Q: The target is a concanavalin A-like lectin/glucanase from Agaricomycetes: MRSFLFLFYLLSLAAAADWYTVEWDATTFTAMSGDMLVPDLPTPGGTPYVWPGLQSNNGVLQAVLDGRSGTWWIGDGFYGTPSLSWGNGFNVYPGDTVHFEFSVSGTEWTCTLSSGSSSASTVLNVTGSTMNRAIFAVELYDVAFDFGPIIYSNIKITATTAASGWCGSWPHLGSYPFTVTGTTASGNICSIASIRQNSAT

The starting antibody Fv is: VH: EVQLVQSGAEVKKPGSSVKVSCKASGGTFRNYEISWVRQAPGQGLEWMGAIFPALDVANYAQKFQGRVTITADESTSTAYMELSSLRSEDTAVYYCARSLRFDGKSPYWGQGTLVTVSS VL: NFMLTQPHSVSESPGKTVTISCTRSSGSNRAFFVQWYQQRPGSAPTTVIYENNKRPSGVPDRFSGSIDSSSNSASLTISGLKTEDEADYYCQSDDGGSSHWVFGGGTKLTVL

A: All structures and binding effects here, however believable, are computed rather than measured.

Q: Numbering sequentially along each chain, with H: for heavy, L: for light and no prefix for the target, H:Phe102 rests against Tyr49 and Trp86, while L:Ala31 makes no lasting contact. Say we put tryptophan in place of H:Phe102 and tyrosine in place of L:Ala31. Gain, loss or no real change?

A: A predicted loss. The tryptophan adds Gln62, Val64 and a hydrogen bond to Glu139, and the tyrosine finds no partner. Contacts with Tyr141 and Thr47 drop away elsewhere, perhaps displaced by the larger ring, though either edit could be responsible.

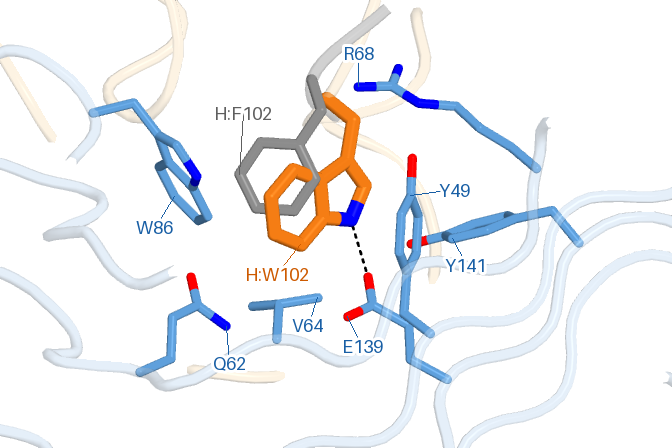
Tryptophan (orange) in place of H:Phe102 (gray), with target residues including Tyr49, Trp86 and Glu139 in blue. In every panel, a dashed line is a polar contact in that particular model; the text counts only contacts that most of the models share.

Q: H:Asp103 forms a salt bridge with Arg68. Would asparagine in its place be preferred?

A: Yes, it is predicted to bind far better and becomes the working design. Asparagine only grazes Arg68, while H:Phe102 gains Val64. The contacts hardly explain so large a gain; shedding a negative charge may help.

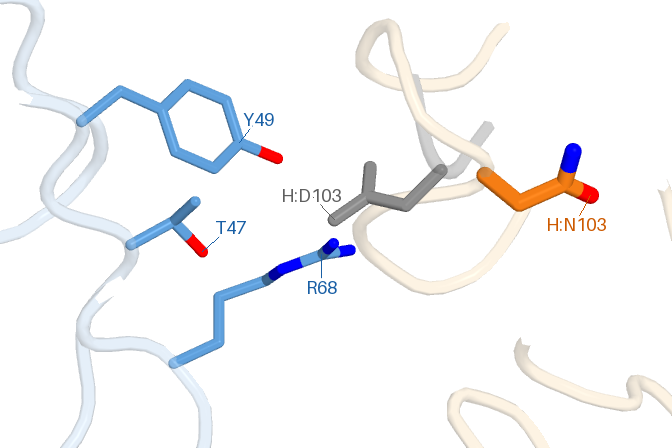
Asparagine in place of H:Asp103, with Thr47, Tyr49 and Arg68.

Q: H:Arg101 pairs with Glu139, lies against Tyr79, and hydrogen-bonds to Gln62 and, through its backbone, Tyr49. Is lysine in its place bad news?

A: Yes, very bad in the prediction. Lysine keeps Glu139 and Tyr79 but loses both hydrogen bonds. The site seems to need arginine's flat, branched hydrogen-bond donor as well as its charge.

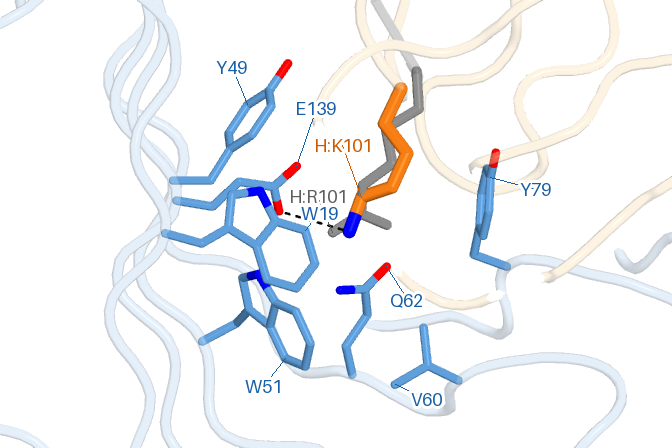
Lysine in place of H:Arg101, with Tyr49, Gln62, Tyr79 and Glu139.

Q: Say we put aspartate back in place of H:Asn103, which grazes Arg68, and asparagine in place of L:Asp94, which has no stable contact. Gain, loss or neither?

A: No real change is predicted, so neither edit stays. The Arg68 salt bridge returns with a backbone hydrogen bond, and L:Asn94 has no partner. This mutant has the working design's net charge, which might explain the tie.

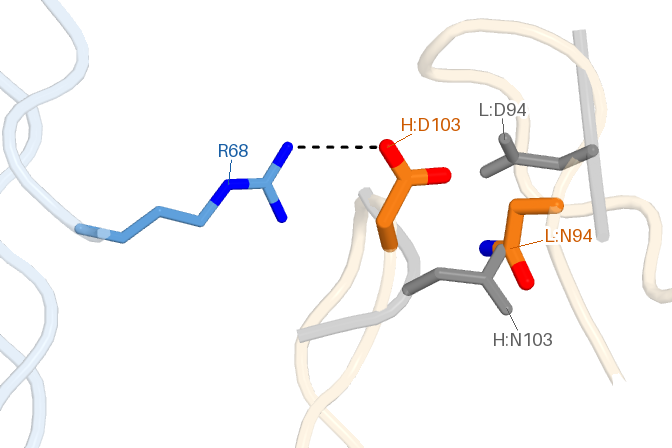
Aspartate in place of H:Asn103 and asparagine in place of L:Asp94, with Arg68.

Q: H:Tyr32 just brushes Tyr141. Would valine in its place be preferred?

A: No, the working design is expected to bind far better. The mutant has no reliably modelled pose. So faint a contact cannot explain that; the ring may support the binder's own loops.

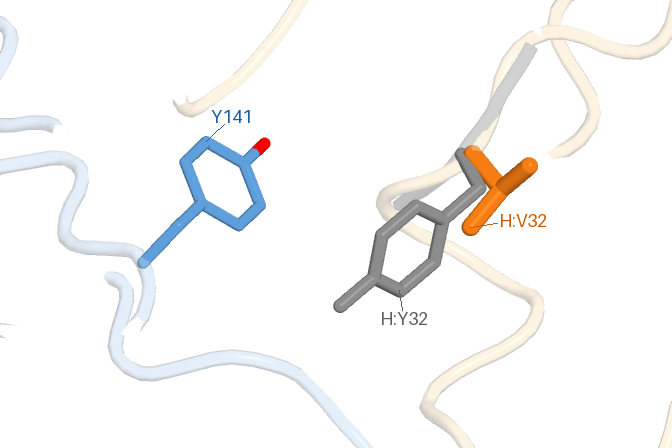
Valine in place of H:Tyr32, overlaid on the earlier pose, with Tyr141.

Q: H:Leu55 nestles against Gln55, Val60 and Tyr79. Is histidine in its place bad news?

A: Yes, predicted binding is far worse, and the pose is uncertain. A polar ring probably suits this largely hydrophobic patch poorly.

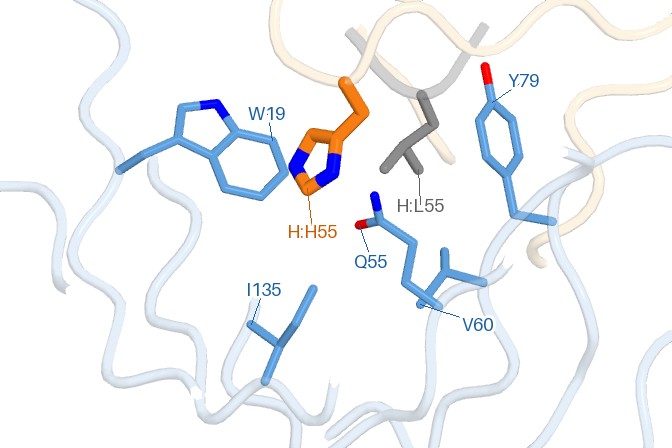
Histidine in place of H:Leu55, with Trp19, Gln55, Val60 and Tyr79.

Q: H:Asn59 hydrogen-bonds to Gly80's backbone and, like L:Ser98, touches Ser83. L:Asp95 bonds to Ser85 and Trp86. Say we put tyrosine in place of both H:Asn59 and L:Asp95, and leucine in place of L:Ser98. Gain, loss or neither?

A: A large predicted loss. H:Tyr59 and L:Leu98 settle against Tyr79, and L:Tyr95 has no lasting contact. Trading hydrogen bonds along this target loop for bulk probably hurts, though no single edit can be blamed.

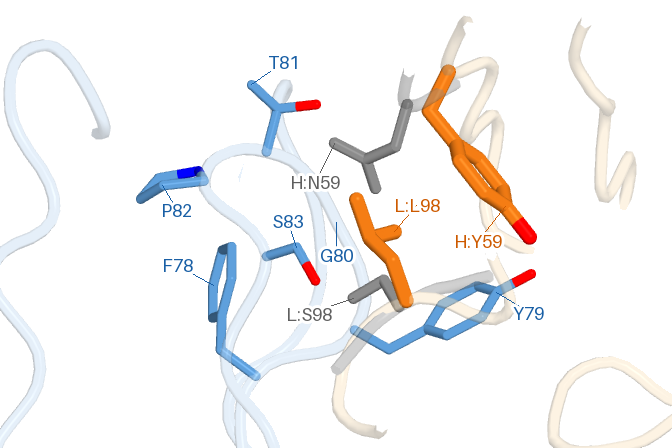
Leucine in place of L:Ser98 and tyrosine in place of H:Asn59, with Tyr79, Gly80 and Ser83.

Q: Would a mutant be preferred with lysine in place of H:Leu55, which touches Val60, and isoleucine in place of H:Arg101, the partner of Glu139?

A: No, the working design is predicted to bind far better. No dependable pose emerges. Putting charge on a hydrophobic patch and removing a salt bridge could both contribute.

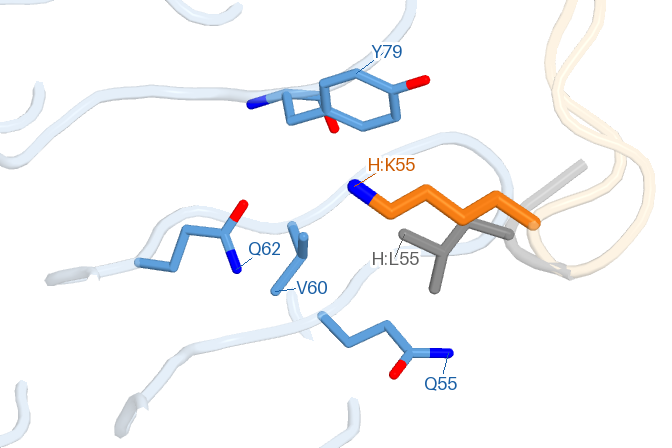
Lysine in place of H:Leu55, overlaid on the earlier pose, with Gln55, Val60 and Tyr79.

Q: H:Tyr32 skims Tyr141, H:Asp56 skims Asn57 and Asn58, and H:Gly104 skims Arg68. Is it bad news to put arginine in place of both H:Tyr32 and H:Gly104, and glutamate in place of H:Asp56?

A: Yes, computed binding falls sharply. H:Arg32 forms a salt bridge with Asp18, but the other two make little or no contact, and H:Leu55 loses Val60 and Tyr79. That lost packing may outweigh the new bridge.

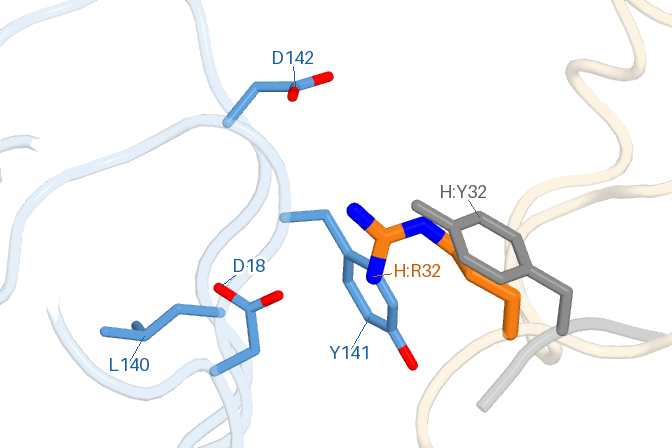
Arginine in place of H:Tyr32, with Asp18 and Tyr141.

Q: Say we put phenylalanine in place of H:Tyr32, near Tyr141, isoleucine in place of H:Asn59, bonded to Gly80, and threonine in place of L:Asp95, bonded to Ser85 and Trp86. Gain, loss or neither?

A: A large predicted loss, with a shifted pose. Phenylalanine meets Ala17, isoleucine meets Tyr79 and Gly80, and threonine only brushes Ser83 through Trp86. Lost hydrogen bonds to that loop are again a plausible cause.

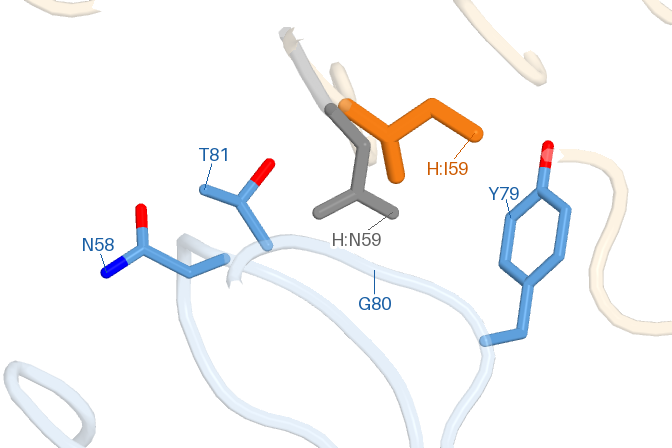
Isoleucine in place of H:Asn59, with Tyr79, Gly80 and Thr81, the old binder overlaid on the new pose.

Q: L:Ser98 sits against Ser83. Would threonine in its place be preferred?

A: No, the working design is modelled to bind better. Threonine makes only glancing contact, while the H:Asn59 bond to Gly80 and the L:Glu51 salt bridge to Arg68 disappear. The extra methyl may nudge the binder out of position.

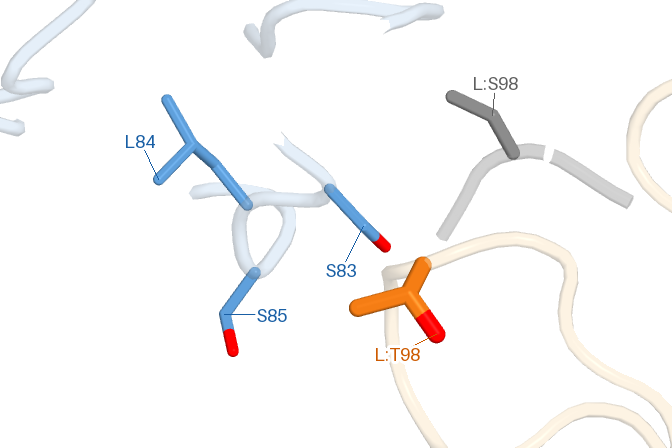
Threonine in place of L:Ser98, with Ser83, Leu84 and Ser85, the old binder overlaid on the new pose.

Q: L:Ala31 has no stable contact, and L:Gly97 grazes Leu84 and Trp86. Are proline in place of L:Ala31 and serine in place of L:Gly97 bad news?

A: No, they are good news for predicted binding, and both join the working design. Proline rests on Trp73, and L:Arg30 now lies against Trp73 and Trp86, though near Arg68. Serine only brushes Ser83 through Trp86. The tryptophan packing may explain the gain, but the edits' effects cannot be separated.

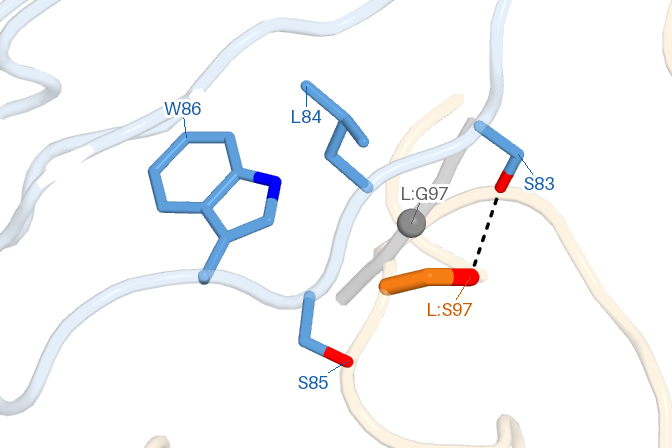
Serine in place of L:Gly97, with Ser83 through Trp86.

Q: Say we put alanine in place of L:Arg30, which touches those tryptophans beside the like-charged Arg68. Gain, loss or neither?

A: No real change is expected, and arginine stays. Alanine keeps only Trp86, so relief from repulsion may offset lost packing.

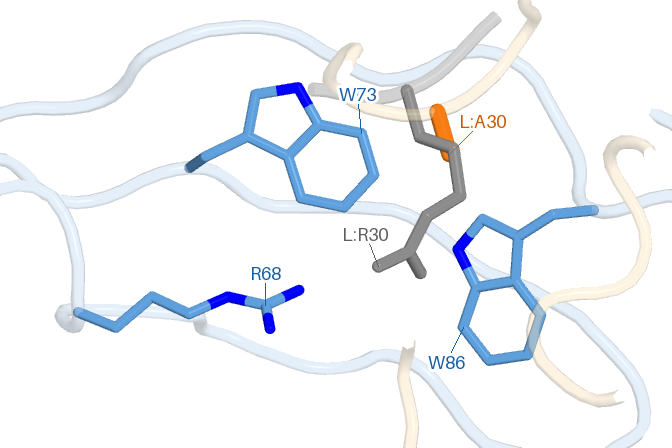
Alanine in place of L:Arg30, with Arg68, Trp73 and Trp86.

Q: H:Glu33 hydrogen-bonds to Tyr79, L:Asn29 bonds to Trp86's backbone and touches Asn88, and L:Ser97 brushes the same loop. Would aspartate in place of H:Glu33, valine in place of L:Asn29 and arginine in place of L:Ser97 be preferred?

A: No, the working design is predicted to bind far better. Aspartate keeps its bond, but valine loses contact. Arginine reaches Trp73 and Trp86 and pairs with Asp66, yet approaches Arg68. That repulsion or the missing asparagine bond may be costly.

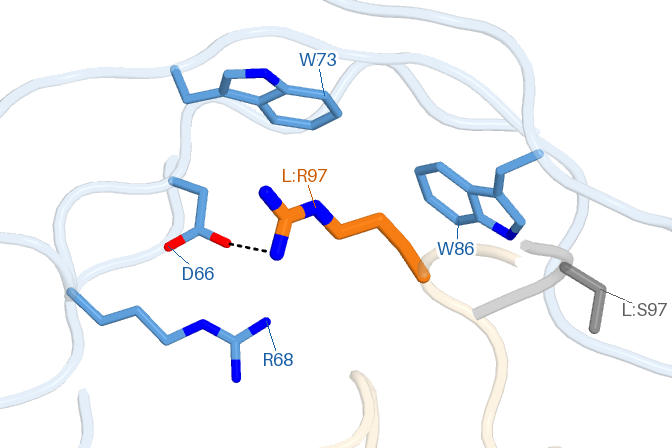
Arginine in place of L:Ser97, with Asp66, Arg68, Trp73 and Trp86, the old binder overlaid on the new pose.

Q: L:Ser99 hydrogen-bonds to Ser83. Is glycine in its place bad news?

A: Yes, predicted binding is worse. Glycine merely grazes Tyr79. Despite some new heavy-chain contacts, L:Pro31 loses Trp73 and L:Glu51 loses its bridge to Arg68. The serine hydroxyl probably helps seat the light chain.

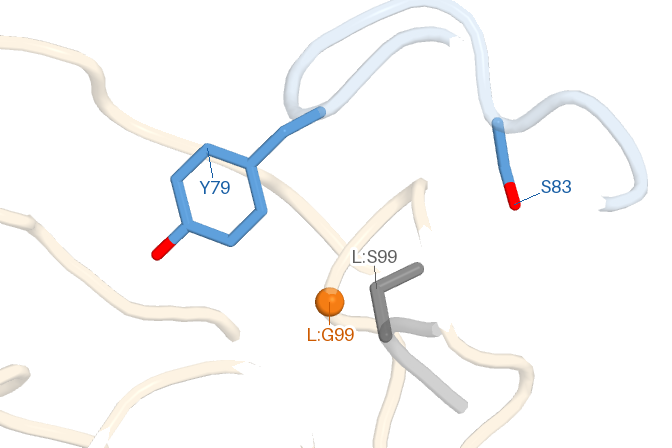
Glycine in place of L:Ser99, with Tyr79 and Ser83.

Q: Say we put tyrosine in place of L:Arg30, which lies on Trp73 and Trp86 near Arg68. Gain, loss or neither?

A: No real change is computed, so the working design stands. Like alanine, tyrosine keeps only Trp86, suggesting a tolerant position.

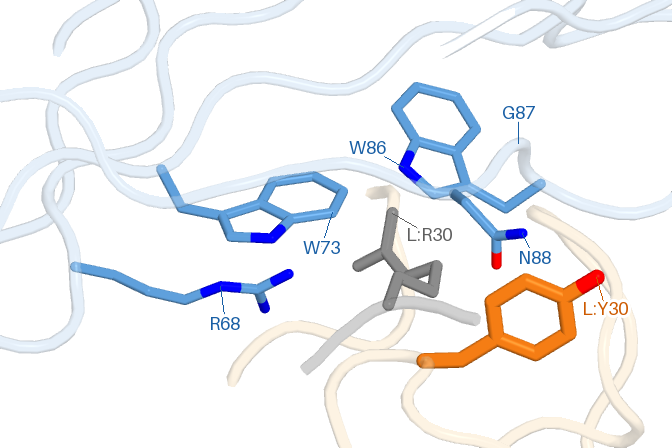
Tyrosine in place of L:Arg30, with Arg68, Trp73 and Trp86.

Q: H:Leu100 touches Thr47 and Tyr141. H:Phe102 touches Tyr49, Val64, Tyr79 and Trp86, with a backbone bond to Arg68. H:Lys105 pairs with Asp142. Would glycine in place of H:Leu100, leucine in place of H:Phe102 and serine in place of H:Lys105 be preferred?

A: Yes, this mutant is predicted to bind better, and all three edits are kept. Leucine retains the phenylalanine's contacts except Tyr79. Serine rests on Tyr141, which glycine just brushes. New backbone hydrogen bonds link H:Arg101 to Tyr141 and H:Asn103 to Arg68, so together the smaller residues may let the loop settle closer.

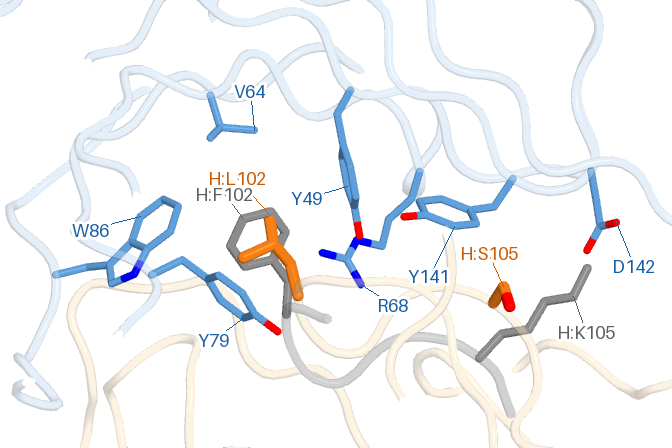
Leucine in place of H:Phe102 and serine in place of H:Lys105, with Tyr49, Val64, Trp86 and Tyr141.

Q: Which design comes out best overall?

A: That one, predicted to bind far better than the start. It carries H:Gly100, H:Leu102, H:Asn103, H:Ser105, L:Pro31 and L:Ser97: VH: EVQLVQSGAEVKKPGSSVKVSCKASGGTFRNYEISWVRQAPGQGLEWMGAIFPALDVANYAQKFQGRVTITADESTSTAYMELSSLRSEDTAVYYCARSGRLNGSSPYWGQGTLVTVSS VL: NFMLTQPHSVSESPGKTVTISCTRSSGSNRPFFVQWYQQRPGSAPTTVIYENNKRPSGVPDRFSGSIDSSSNSASLTISGLKTEDEADYYCQSDDGSSSHWVFGGGTKLTVL

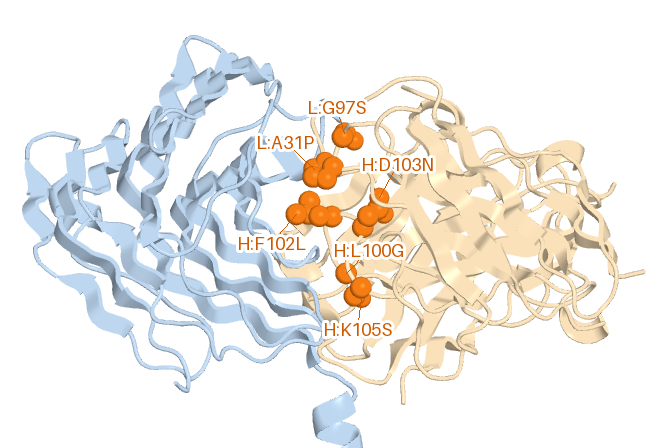
The final complex, with the target pale blue, the binder pale orange and the changed side chains as orange spheres.

Q: What does this target want from a binder?

A: The predictions favor H:Arg101 reaching Gln62 and Glu139, with hydrophobic packing around it: H:Phe52 and H:Leu55 on Trp19 and Tyr79, and H:Leu102 among Tyr49, Val64 and Trp86. They favor keeping H:Tyr32 by Tyr141, neutral H:Asn103 by Arg68 and, as a set, the smaller H:Gly100, H:Leu102 and H:Ser105.

Along the target's Gly80 to Asn88 stretch, they favor compact hydrogen-bonding residues such as H:Asn59, L:Asn29, L:Ser98 and L:Ser99, with L:Pro31 on nearby Trp73, though only the two serines are changed individually. L:Arg30 can vary.

They argue against polar replacements for H:Leu55, even lysine for H:Arg101, and extra bulk along that stretch. An added salt bridge is no assurance of better predicted binding.